Interviewer: The starting design is a 63-residue minibinder against the ribosome assembly cofactor RimP from Metamycoplasmataceae, possibly just one domain of it.

Target: MIQKLKKRINFEVNLIEFVKRDGLNFLDIELPDTNLKSIEEKTKLISNIIDEIDKTNDNYYLNVFSSGTEKEIKLKDINLFIGKYLSIKSSKQYFEKNDWEGDLLENINEHIILKINNKGRIQKLQIEKKYIVYIKTTAKLRKDK

Starting binder: QSFWDEYADKGFPIIIQNKKDKLMVLEEFEEETVTLRDLDTKEVLAIIDRKNFLKELDEFFNQ

How does it sit?

Designer: The structures and binding effects here are all computational predictions, with no experimental measurements behind them. The binder's first strand pairs with the target's strand at Leu62 and Val64. Binder Ile15 and Gln17 reach a target helix, and Lys19 forms a salt bridge with target Asp54. The binder's two helices rest against the target's sheet, around Arg21, Phe26, Tyr61 and Phe65.

Interviewer: What does Q17E+E32G do?

Designer: This mutant is a far poorer predicted binder. Binder Gln17 hydrogen-bonds to target Ser47 and pairs backbones with Leu62, while binder Glu32 has no lasting contact. The mutant cannot be placed reliably, so neither substitution can be singled out.

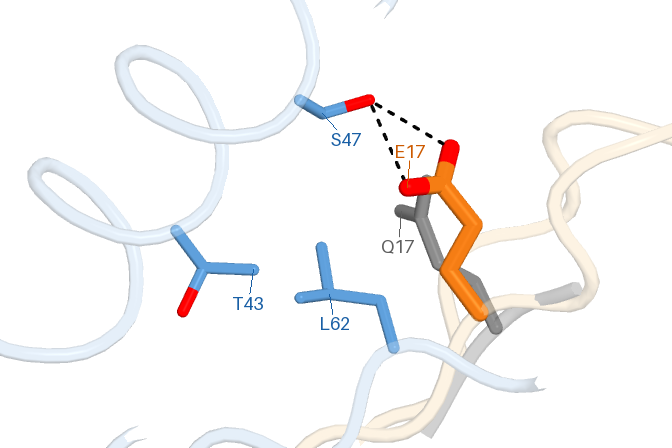
Q17E near target Thr43, Ser47 and Leu62, with the old side chain gray, the new one orange and target residues blue. Throughout, dashed lines are the polar contacts of just the one model drawn; only those that persist from model to model count as bonds in the text.

Interviewer: And P13I+Q17E+D21N+E32G?

Designer: It is predicted to impair binding. Like the proline, binder Ile13 lies against target Asn35, Leu36 and Ile39, and it adds a backbone hydrogen bond to Ser66. Binder Glu17 keeps glutamine's contacts, and positions 21 and 32 stay off the interface. Losses elsewhere may matter more: binder Lys10's salt bridge to target Glu30, Ile14's packing on target Phe65, and Lys19's backbone bond to target Tyr60.

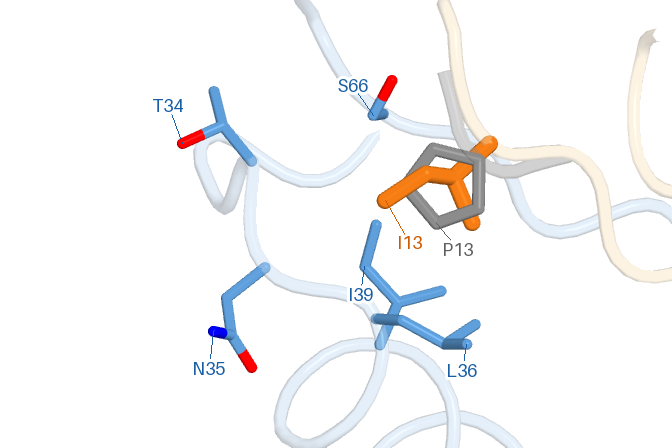
P13I beside target Asn35, Leu36, Ile39 and Ser66.

Interviewer: How about A8E+I15E?

Designer: That is a much poorer predicted binder, with no dependable pose. Binder Ala8 touches target Phe81, and Ile15 nestles against target Ile39, Glu40 and Thr43. Both substitutions put charge on greasy surfaces, and Glu15 would also face a like charge, which plausibly contributes.

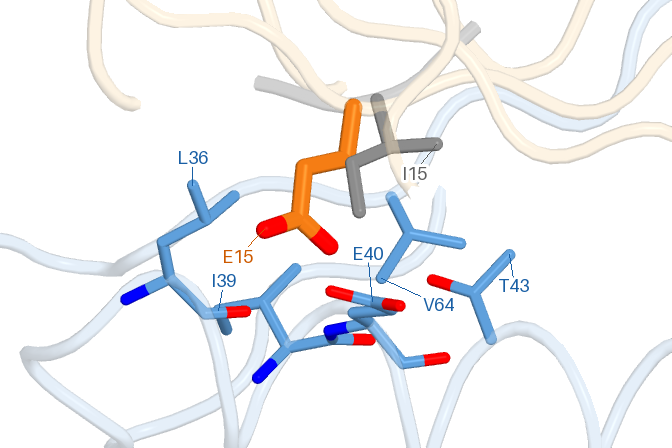
I15E near target Ile39, Glu40 and Thr43, with the mutant laid onto the earlier design's pose.

Interviewer: What happens with W4F+N18S?

Designer: It is predicted to improve binding and becomes the running best. Binder Trp4 has no steady partner, but in a shifted pose the smaller Phe4 fits against target Arg21, Phe26 and Asn63. Binder Ser18 touches target Tyr61, as asparagine does. Binder Phe3 gains target Phe65 and Met24 gains target Lys44, while binder Glu6 and Tyr7 lose their polar bonds to Arg21. Better packing may outweigh that loss, though the credit belongs to the pair.

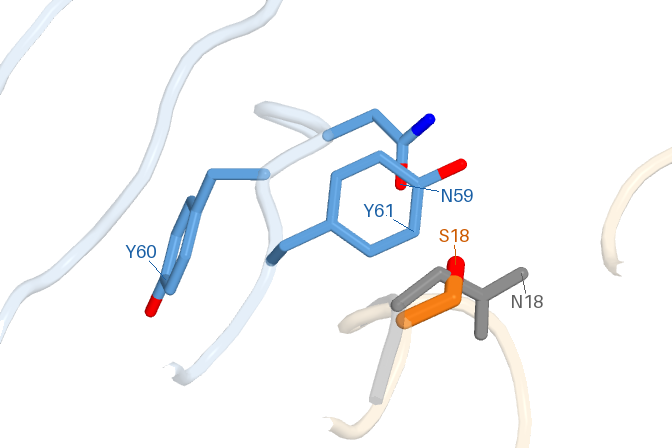
N18S near target Asn59, Tyr60 and Tyr61, with the old binder laid onto the new pose.

Interviewer: From there, F4Y+S18R?

Designer: The result is a poorer predicted binder. The long binder Arg18 leaves target Tyr61 and only grazes Asn59 and Tyr60. The pose moves, binder Tyr4 makes no steady contact, and Phe3 loses target Phe65. Binder Leu57 picks up Tyr61, apparently without compensating. Either substitution could drive the shift.

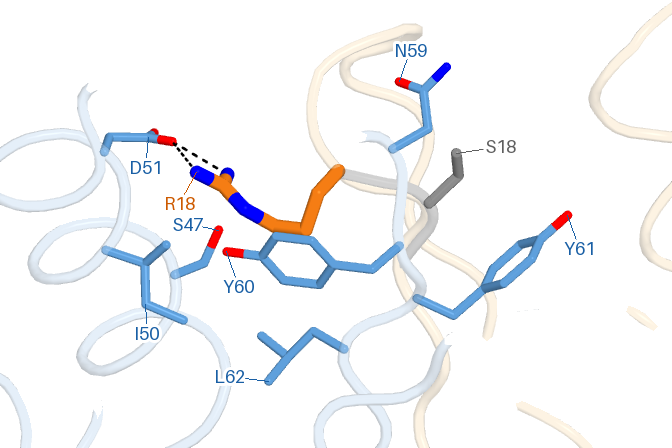
S18R near target Asn59, Tyr60 and Tyr61.

Interviewer: What about Q17T+L26Q+E28D+E31H?

Designer: It is predicted to impair binding severely, and no reliable pose emerges. Threonine at binder position 17 may be too short to reach target Ser47, and Gln26 puts a polar group where leucine covers target Leu36. Binder positions 28 and 31 have no steady contacts to lose, but the blame cannot be divided.

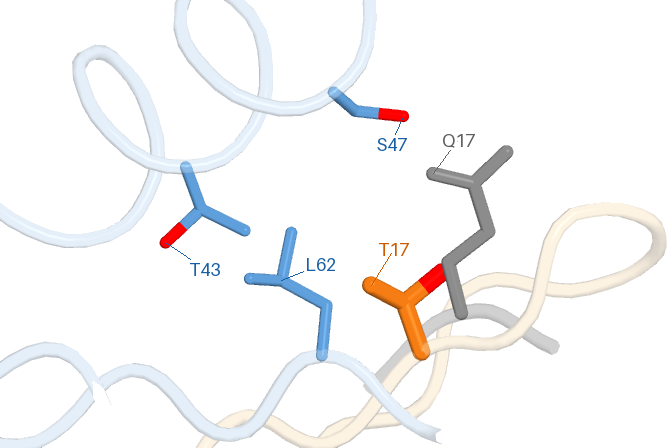
Q17T near target Thr43, Ser47 and Leu62.

Interviewer: And K19F alone?

Designer: That single substitution makes a far poorer predicted binder, with no trustworthy placement. Binder Lys19, in the loop after the first strand, lies along target Ile50, Asp54 and Tyr60 and bonds to Tyr60's backbone. A flexible, positive side chain suits this acidic neighborhood, and a rigid, neutral ring probably does not.

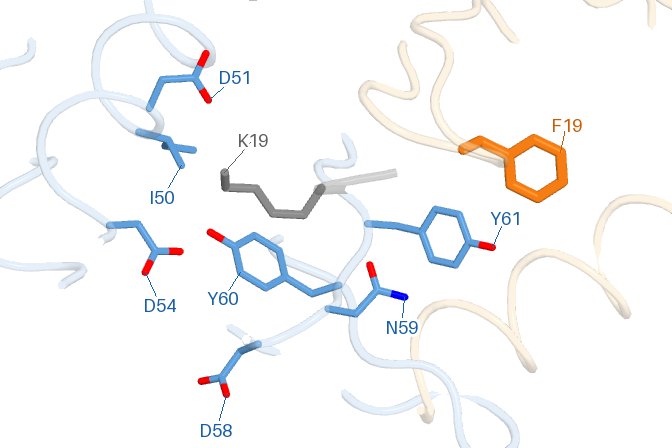
K19F near target Ile50, Asp51, Asp54 and Tyr60, with the mutant laid onto the earlier design's pose.

Interviewer: How does G11Q+S18Y+K19Y+D58L fare?

Designer: It is predicted to impair binding greatly, again without a dependable pose. A ring replaces binder Lys19, another may crowd position 18 beside target Tyr61, and binder Leu58 cannot make aspartate's hydrogen bond to that tyrosine. Binder Gly11 has no steady contact, though replacing it could strain its loop.

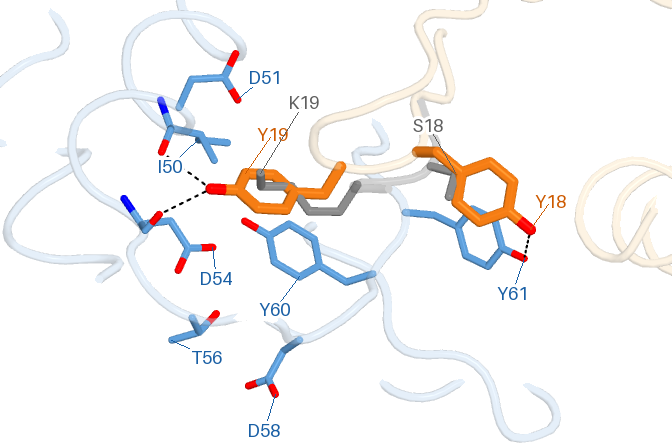
K19Y and S18Y near target Asp54, Tyr60 and Tyr61.

Interviewer: What does R37E do?

Designer: It gives a poorer predicted binder, although neither side chain at this position in the binder's third strand holds the target. The pose shifts: binder Phe3 loses target Phe65, and Phe4 loses target Phe26 and Asn63. Binder Glu6, Tyr7 and Lys10 gain polar bonds to target Arg21, Asn63 and Glu30, respectively. The charge reversal seems to act indirectly, and trading aromatic packing for polar bonds again looks unfavorable.

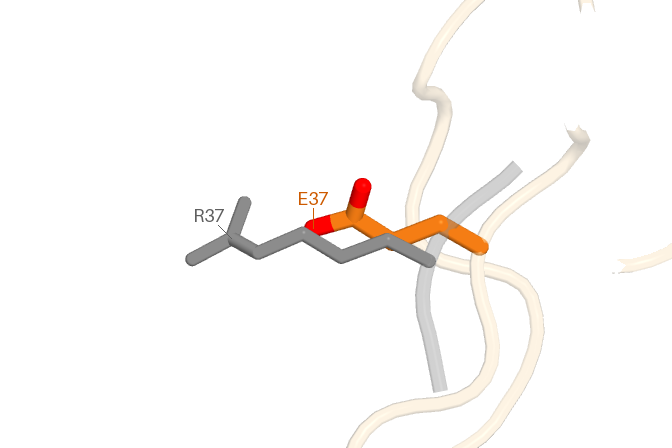
R37E with the old binder laid onto the new pose and no target residue close enough to draw.

Interviewer: And E30D?

Designer: This mutant is a better predicted binder and takes over as the running best. The acidic side chain in the binder's second strand gets shorter, but neither version steadily touches the target, so the contacts do not explain the gain.

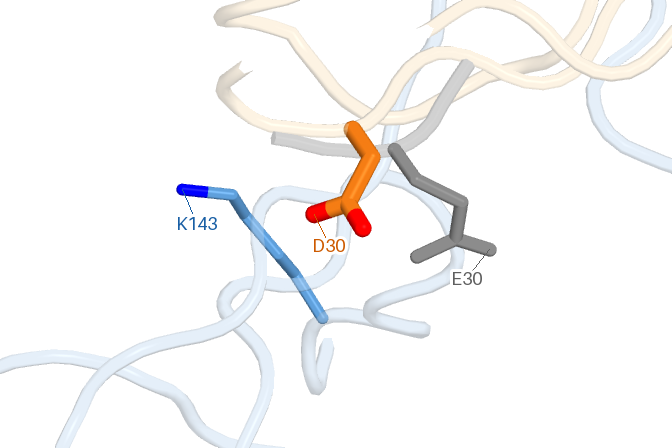
E30D with target Lys143.

Interviewer: What does Q17E+E32G do on this background?

Designer: It is predicted to impair binding sharply. Yet binder Glu17 keeps the bonds to target Ser47 and Leu62 and also packs against Leu62, while Gly32 stays clear of the target. Nothing in those contacts accounts for the drop.

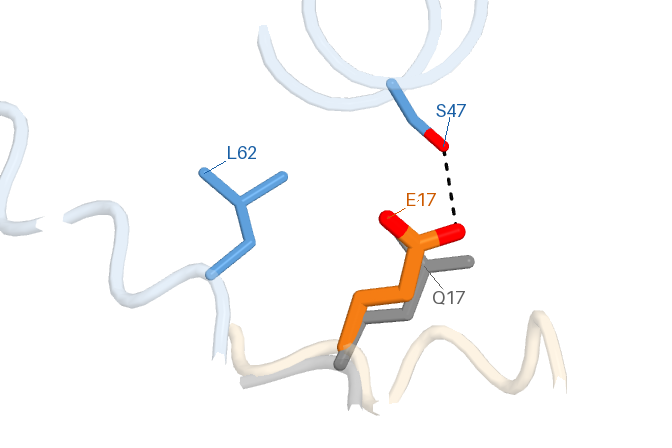
Q17E beside target Ser47 and Leu62.

Interviewer: How about I15M+I16L+S18T+E31A?

Designer: It is a far poorer predicted binder. Binder Met15 keeps isoleucine's partners and Thr18 still touches target Tyr61, but binder Leu16 loses Tyr61, retaining only Asn63. New contacts from binder Ala31 to target Leu80 and Lys10 to target Glu30 do not rescue it. Isoleucine branches close to the backbone and favors strands, so replacing both may loosen the pairing strand.

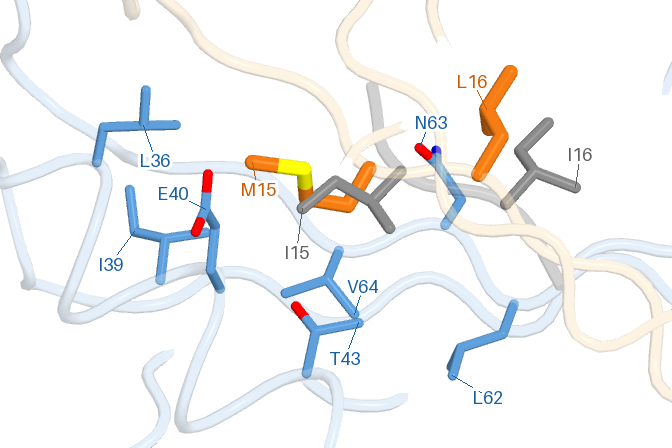
I15M and I16L near target Ile39, Glu40, Thr43, Asn63 and Val64.

Interviewer: And I15Y+S18Q+K19H+L54R?

Designer: That is predicted to impair binding heavily, leaving no credible pose. Tyrosine may be too bulky for binder Ile15's place against the target helix, and Gln18 enlarges the side chain beside target Tyr61. Binder His19 is unlikely to keep lysine's salt bridge to target Asp54. Binder Arg54 brings positive charge to where leucine rests on target Arg21, Asp22 and Phe26. Any of these could contribute.

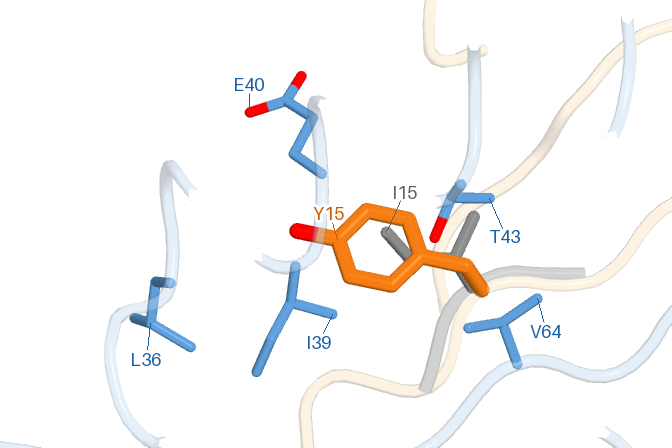
I15Y near target Leu36, Ile39, Glu40 and Thr43.

Interviewer: What about F12L+K19Y?

Designer: Here too we get a much poorer predicted binder that cannot be placed reliably. Binder Phe12 touches target Ser66, while Lys19 bonds to target Asp54, Thr56 and Tyr60. Losing the lysine is the likelier cause, since a ring there is damaging even by itself.

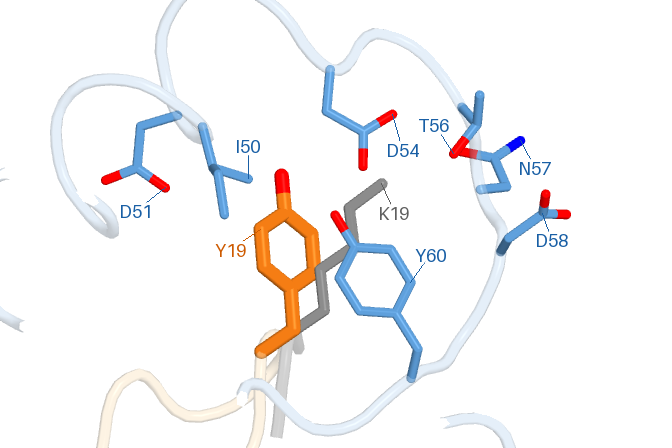
K19Y near target Asp54, Thr56 and Tyr60.

Interviewer: How does F3Y+M24S+L57I+D58N do?

Designer: It is predicted to impair binding. Binder Tyr3 keeps target Arg21 and Phe65, Asn58 keeps target Leu24 and Tyr61, and Ile57 only brushes Tyr61, as leucine does. The visible loss is at binder position 24, where serine lacks methionine's reach to target Lys44. That makes it a suspect, though it is not tested alone.

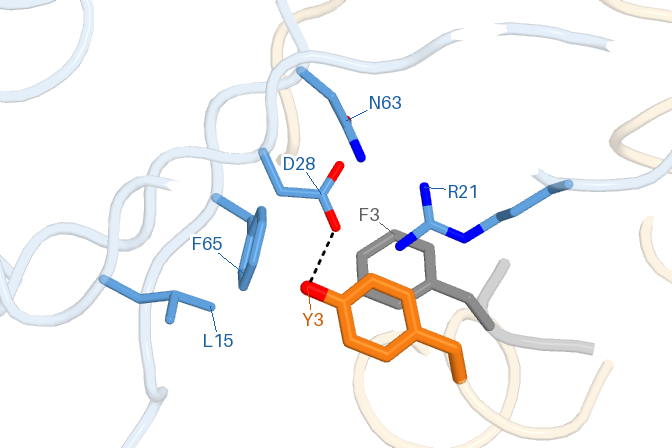
F3Y near target Arg21, Asn63 and Phe65.

Interviewer: And F4Y+Q17E+E27P+E32G?

Designer: This one is a better predicted binder and becomes the running best. Binder Tyr4 keeps the ring contact with target Phe26 and adds packing and a hydrogen bond to Asn63. Binder Glu17 holds target Ser47 and Leu62, while Pro27 and Gly32 make no steady contact. As the pose shifts, binder Phe12 gains target Ala139, Ile16 loses target Asn63, and Lys19 swaps target Asp54 and Thr56 for a salt bridge with Asp51.

Q17E+E32G alone is predicted to impair binding on the same background, so F4Y, E27P or both turn the result around. Tyr4's hydrogen bond is a tempting explanation, but that tyrosine makes no steady contact when paired with S18R, so context seems to matter.

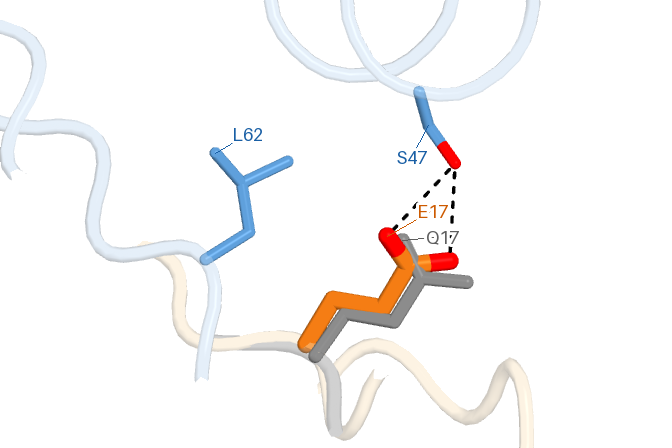
Q17E with target Ser47 and Leu62.

Interviewer: What does K19S+N62K do?

Designer: It yields a poorer predicted binder. Binder Ser19 bonds to the backbone of target Asp58 and Tyr60, but gives up the Ile50 packing and the Asp51 salt bridge. Binder Lys62 loses asparagine's faint touch on target Tyr61, and Pro13 gains a backbone bond to target Ser66. The missing reach and charge of Lys19 probably matter most.

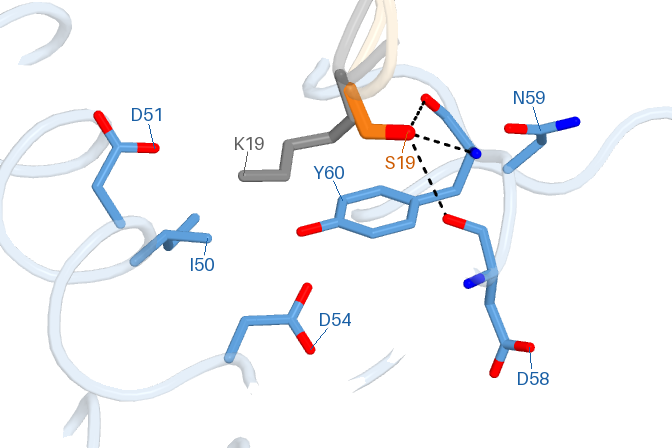
K19S near target Ile50, Asp51, Asp58 and Tyr60.

Interviewer: Which design comes out best overall?

Designer: The one carrying W4Y+Q17E+N18S+E27P+E30D+E32G relative to the start. It is a far better predicted binder, with a confidently modelled interface.

Final binder: QSFYDEYADKGFPIIIESKKDKLMVLPEFDEGTVTLRDLDTKEVLAIIDRKNFLKELDEFFNQ

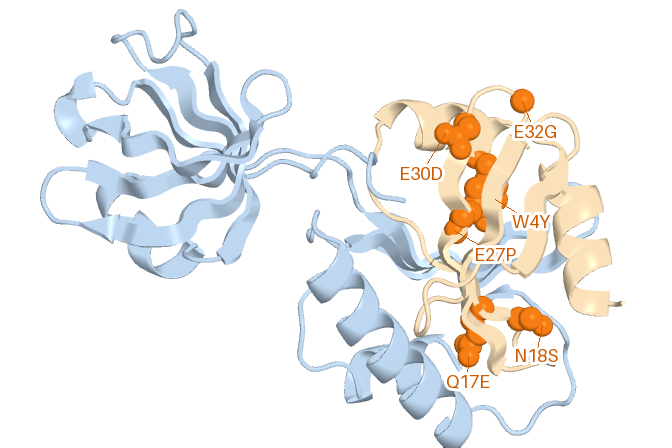
The whole final complex, with the target pale blue, the binder pale orange and side chains that differ from the start as orange spheres.

Interviewer: So what does this target want from a binder?

Designer: The predictions favor a strand paired with target Leu62 and Val64, with isoleucines at binder positions 15 and 16 and a small serine at 18 beside target Tyr61. Position 17 hydrogen-bonds to target Ser47, using glutamine or, in the right company, glutamate. Lysine at binder position 19 suits the acidic patch at target Asp51 and Asp54.

Around that strand, they favor aromatic rings at binder positions 3 and 4 against target Arg21, Phe26 and Phe65, with phenylalanine or tyrosine at 4. The best design also keeps hydrophobic Met24, Leu26 and Leu54, and hydrogen-bonds Asp58 to target Tyr61.

They argue against rings at binder position 19 and, less directly, against charge or bulk at 15 and large side chains at 18. Positions off the interface also need care, since substitutions at binder positions 30 and 37 change predicted binding without any steady contact of their own.